A tryptophan sits on a strand of the PqqD family protein from Janibacter, at one side of a site that continued across a proline-rich loop to a pair of helices. This protein was the target for an 88-residue minibinder. All structures and outcomes below are model-based predictions, and none was tested experimentally.

Target sequence: MTRATPPYAVPPGVGWTYGEADDGADLVYVAHLPNGPISVLPGIAALIWRAAVEGSMPVVDTVSATTGHPATTVREDVESFVADLIRQRLIEPT

Starting binder: MKEGDLYTKVIIDNKIRYFVTDENGKTKEISEEEFYKNYDDFDIYERLFKFPDGKEAKVYIGKLKGYSISAFSPYIGKNYKKLKKKFN

The binder's fourth strand paired with the target strand bearing Trp16, while its second helix lay against target Ile44, Asp77 and Phe81. Each candidate carried substitutions in the binder and was compared with the template, the best design up to that point.

The first candidate combined R17I, F51Q, S68D and Y75F, and was predicted to improve binding. Phe51 had covered target residues Gly13 to Gly15 and Leu33. Gln51 covered less, but hydrogen-bonded to the Gly13 backbone, a natural partner for an amide. Ile17 sat more fully against target Pro34 than the arginine had, Phe75 lost contact with target Pro37, and Asp68 had no lasting partner. No substitution could be credited alone, and all four entered the template.

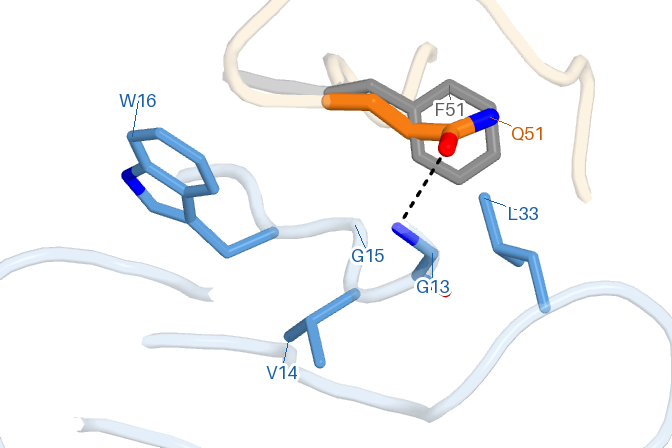
F51Q beside target Gly13 to Trp16 and Leu33, with the old side chain gray, the new one orange and target residues blue. Dashes in these pictures mark polar contacts in a single prediction; the text goes by what most predictions agree on, which may be fewer bonds.

R47W, L48E, A57R and K82M, applied together, yielded a much looser binder in the model. Trp47 kept the arginine's contacts with target Thr17 and Tyr29 and added Gly19. Glu48 preserved a backbone hydrogen bond, and Arg57 still met target Leu33. Neutral Met82, however, gave up the lysine's salt bridge to target Asp77, one plausible cost.

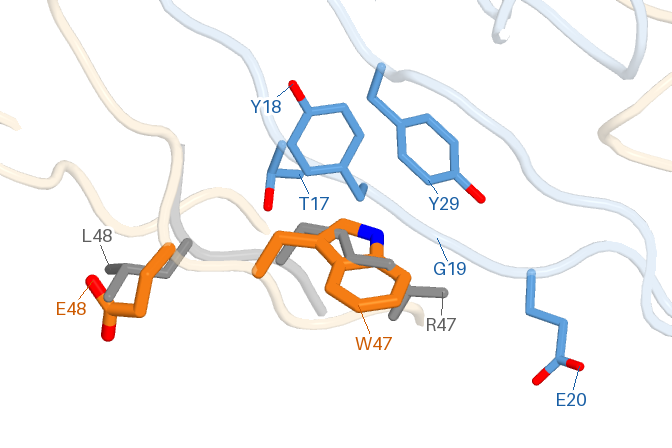
R47W and L48E near target Thr17 to Glu20 and Tyr29.

When I12V, I61M, I76E and Y80F were modeled, the complex was essentially unaffected, and the template stayed. Val12 shifted from target Leu33 to Pro34, and Met61 kept the isoleucine's partners. Glu76 left target Leu41 and Phe81, Phe80 also lost Phe81, and Gln51 no longer bonded to target Gly13. These losses were apparently either affordable or offset.

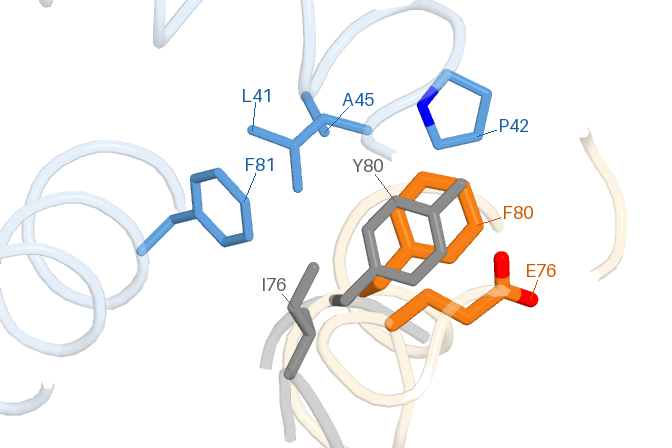
Y80F and I76E with target Leu41, Pro42, Ala45 and Phe81.

The binder with I12F, I76W, N79S and F87S roughly matched the template in predicted binding and was not adopted. Phe12 spanned target Leu33 and Pro34, Trp76 moved to target Ser39 and Gln88, and Ser79 retained the hydrogen bond to target Asp84. Of the broad patch Phe87 had covered, Ser87 reached only target Ile44, suggesting that a ring at this end of the helix was dispensable in this combination.

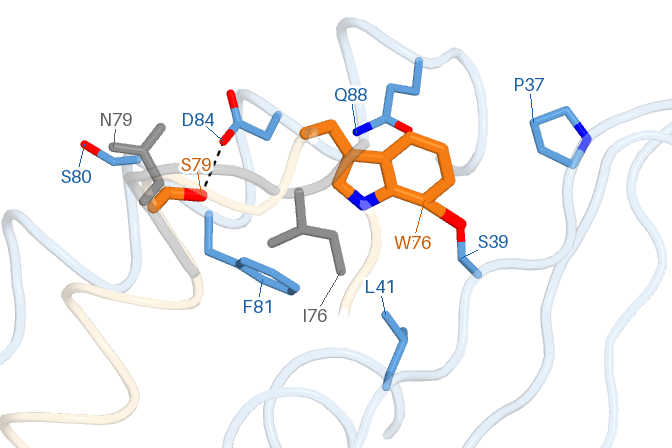
I76W and N79S among target Ser39, Leu41, Phe81, Asp84 and Gln88.

In the computational screen, Y67Q was predicted to strengthen binding. Neither tyrosine nor glutamine at this loop position held any steady contact with the target, but the neighbors changed. Binder Asp68 now hydrogen-bonded to the backbone of target Asp22, despite their like charges, and binder Ile69 met target Val40. Removing the ring may have let the loop settle closer. This candidate became the template.

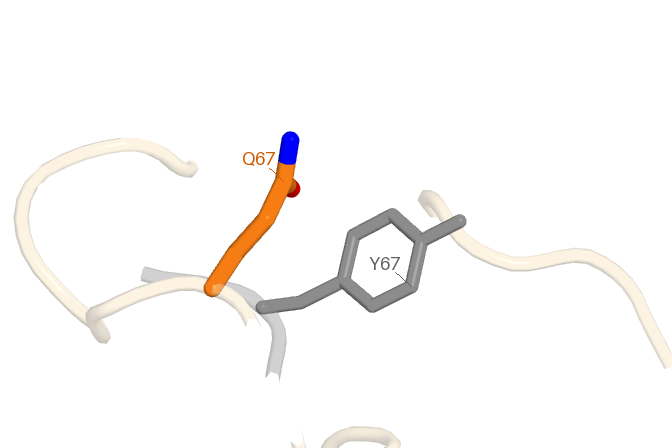
Y67Q, with no target residue close enough to be drawn.

With F49Q, K50L, A57M and D68R, the predicted interaction was severely undermined, and the model could not place the binder reliably. In the template, Phe49 had nestled against target Gly15, Trp16, Thr17, Tyr29, Val30 and Ile38. Lys50 had paired with the target's Trp16 backbone, Ala57 had touched its Leu33, and Asp68 its Asp22. Replacing the central ring with a polar amide was a likely culprit, though unproven.

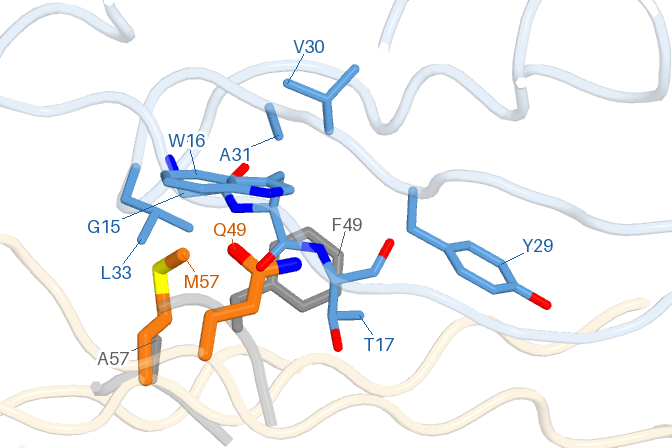
F49Q and A57M laid onto the earlier design's pose, near target Gly15 to Thr17, Tyr29 to Ala31 and Leu33.

The variant with I12F, K50R, I69T and K82P reduced predicted binding sharply. Phe12 had been tolerated before, and Arg50 kept the backbone pairing with target Trp16. Thr69 lost target Val40, and Asp68 let go of target Asp22. Pro82 removed the salt bridge to target Asp77 and, lacking a backbone NH, may also have disturbed the binder's helix.

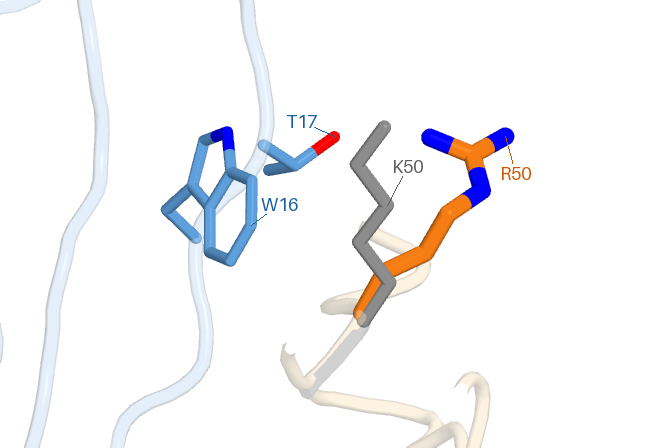
K50R beside target Trp16 and Thr17.

I76L yielded a binder predicted to be about equivalent to the template, which was retained. Ile76 had touched target Ser39, Leu41, Phe81, Asp84 and Leu85, and its backbone had bonded to target Arg87 and Gln88. Leucine kept only Leu41. The contacts did not explain this indifference, and a well-connected residue was evidently still replaceable.

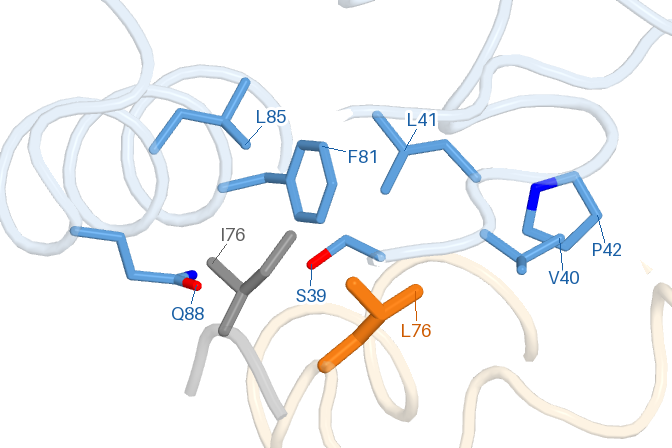
I76L among target Ser39 to Pro42, Phe81, Leu85 and Gln88.

When L6F, Y45R, K82Y and L83E were modeled, the complex was greatly destabilized. Phe6 gained target Val40 and Arg45 formed a salt bridge to target Asp22, but Tyr82 traded the bridge to target Asp77 for surface contacts. Leu83 had lain among target Ile44, Ile48, Asp77 and Phe81, whereas Glu83 merely grazed Pro42 and Ile44. A carboxylate was probably a poor fit for an oily patch bordered by an acid.

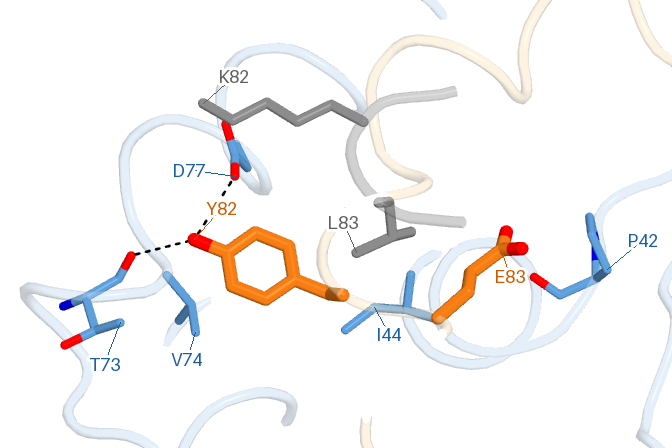
L83E and K82Y, with the old binder laid onto the new pose, near target Pro42, Ile44, Thr73, Val74 and Asp77.

The binder with M1L performed about as well as the template in the prediction and was set aside. Neither side chain at the binder's N-terminus engaged the target in a sustained way.

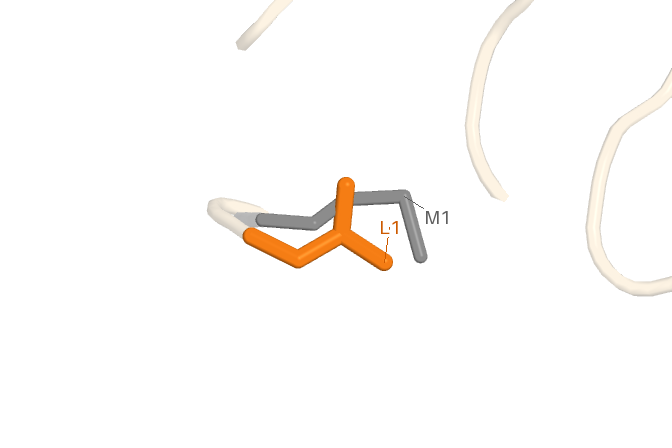
M1L, with no target residue near enough to appear.

The combination of V10I, R47Y, I69S and F75V was predicted to weaken binding greatly. Ile10 still touched target Pro34, and Tyr47 kept target Thr17 and Tyr29, adding a hydrogen bond to the latter. The smaller Ser69 and Val75 lost target Val40 and Pro37, respectively, and the Gln51 bond to target Gly13 disappeared. Thinner nonpolar contact along the binder's loop may have contributed.

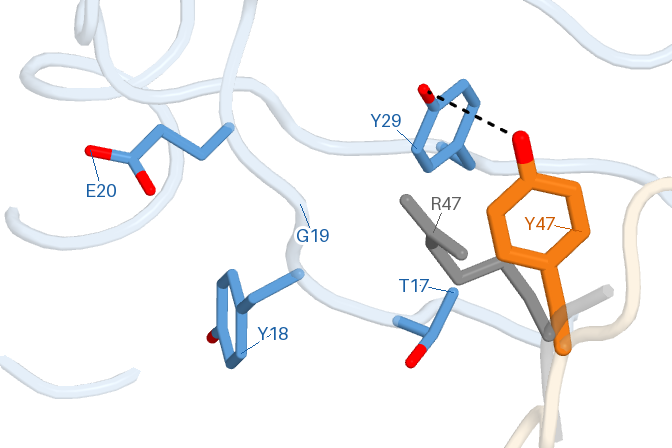
R47Y near target Thr17 to Glu20 and Tyr29.

L48I left the modeled interaction essentially undisturbed, and the template stood. Position 48 bonded to target Thr17 through its backbone, which isoleucine supplied as readily as leucine.

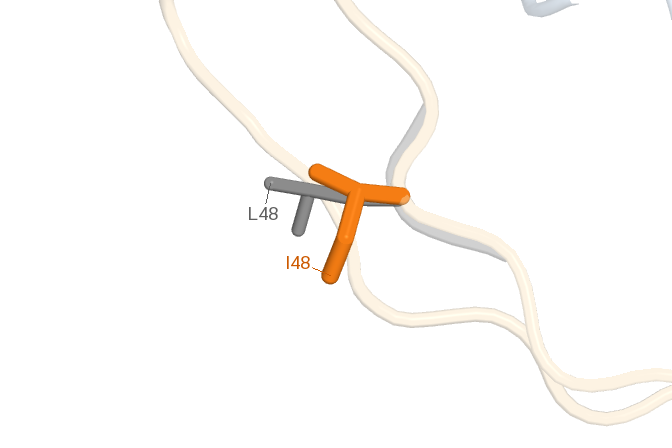
L48I, with no target residue within drawing range.

The variant with N38F, Y45K, F75N and I76V reduced predicted binding. Phe38 stayed off the target, and Lys45 lost the tyrosine's glancing contacts with target Asp22 and Tyr29. Asn75 kept target Pro37 and gained a backbone bond to target Gln88, while Val76 retained only target Phe81. Farther away, Gln51 left target Gly13. No single cause stood out.

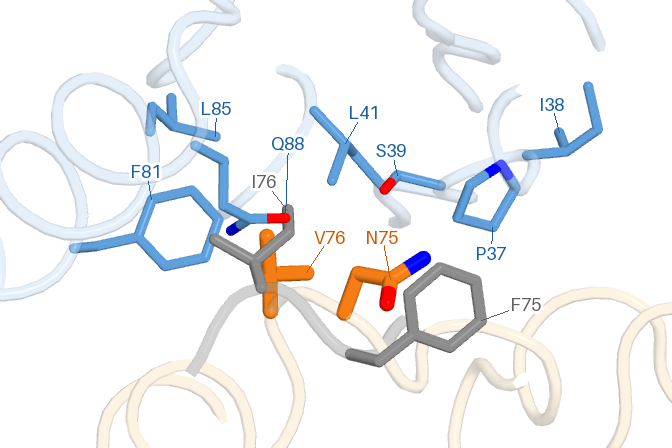
I76V and F75N with target Pro37 to Ser39, Leu41, Phe81, Leu85 and Gln88.

F49Y yielded a far looser binder in the model. Tyrosine kept most of the phenylalanine's partners but lost target Ile38, and binder Gln51 drew back from target Gly13. The only chemical difference was a hydroxyl group, which suggested a snug, nonpolar pocket with little room for an extra polar atom. The earlier result with glutamine here fitted that reading.

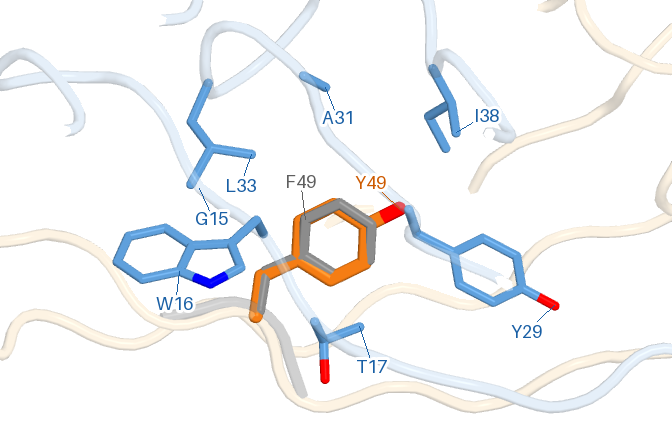
F49Y among target Gly15 to Thr17, Tyr29, Ala31, Leu33 and Ile38.

When Y45W was modeled, the complex was destabilized. Tyr45 had only brushed target Asp22 and Tyr29, and Trp45 brushed just Tyr29. Binder Asp68 also lost its hold on target Asp22, so the larger ring may have acted indirectly, by unsettling that contact.

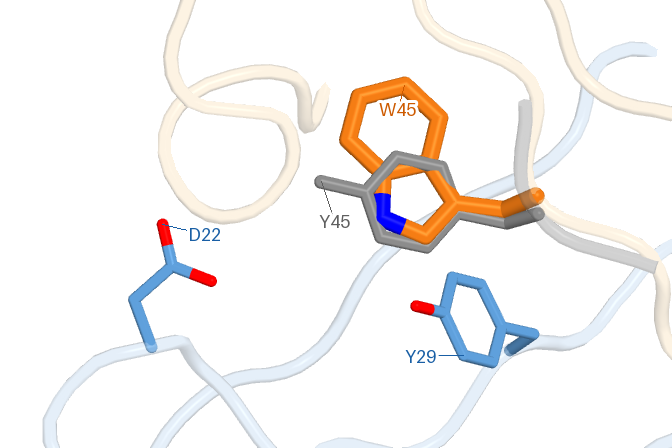
Y45W beside target Asp22 and Tyr29.

The binder with L48R approximately matched the template's predicted binding and did not replace it. The backbone bond to target Thr17 survived even with a long, charged side chain, which presumably pointed away from the interface.

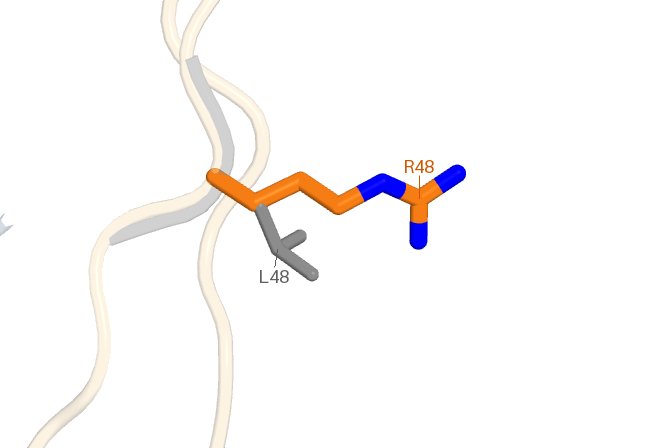
L48R, with no target residue close enough to show.

Q51I was predicted to weaken binding. Isoleucine still touched target Leu33, but it could not offer glutamine's side-chain hydrogen bond to target Gly13 and lost that residue altogether. Neighboring binder Pro52 also slipped from target Pro11 and Trp16. The amide probably helped secure the end of the paired strand.

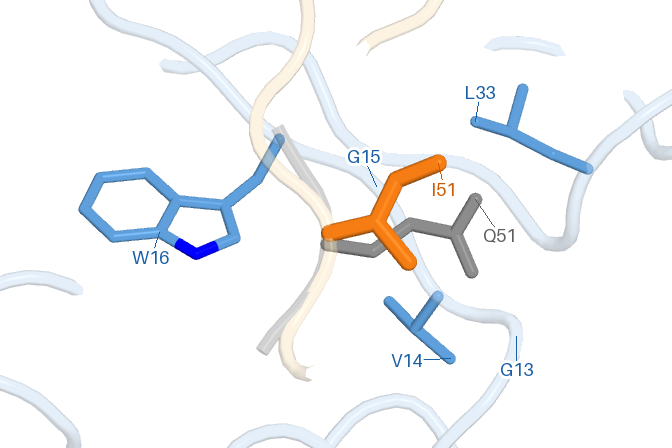
Q51I beside target Gly13 to Trp16 and Leu33.

The best design overall was the template established by Y67Q, which also carried R17I, F51Q, S68D and Y75F. It was predicted to bind far better than the starting design, with a confidently modeled interface.

Final binder: MKEGDLYTKVIIDNKIIYFVTDENGKTKEISEEEFYKNYDDFDIYERLFKQPDGKEAKVYIGKLKGQDISAFSPFIGKNYKKLKKKFN

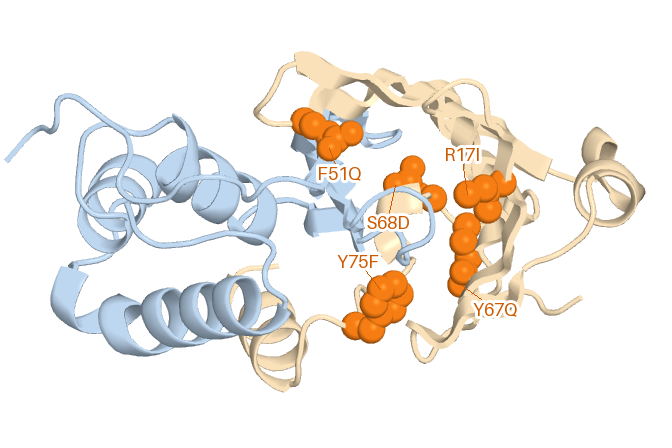
The final complex, with the target pale blue, the binder pale orange and side chains that differ from the start as orange spheres.

The predictions favored a binder that paired its strand with target Trp16 and Thr17 through positions 48 and 50, with the side chain at 48 free to vary. The clearest need was phenylalanine at 49, where even tyrosine was costly. Glutamine was preferred to isoleucine at 51, within reach of the target's Gly13 backbone, and tyrosine to tryptophan at 45. Glutamine was better than tyrosine at 67, apparently helping binder Asp68 and Ile69 reach target Asp22 and Val40.

Evidence from combined substitutions was less certain. It favored keeping Arg47 against target Tyr29, nonpolar residues at 69 and 75, a lysine at 82 opposite target Asp77, and a leucine at 83 against target Ile44, Ile48 and Phe81. Positions 1, 12 and 76 were more forgiving. The changes the predictions most discouraged were polar groups at 49, an acid at 83 and loss of the positive charge at 82.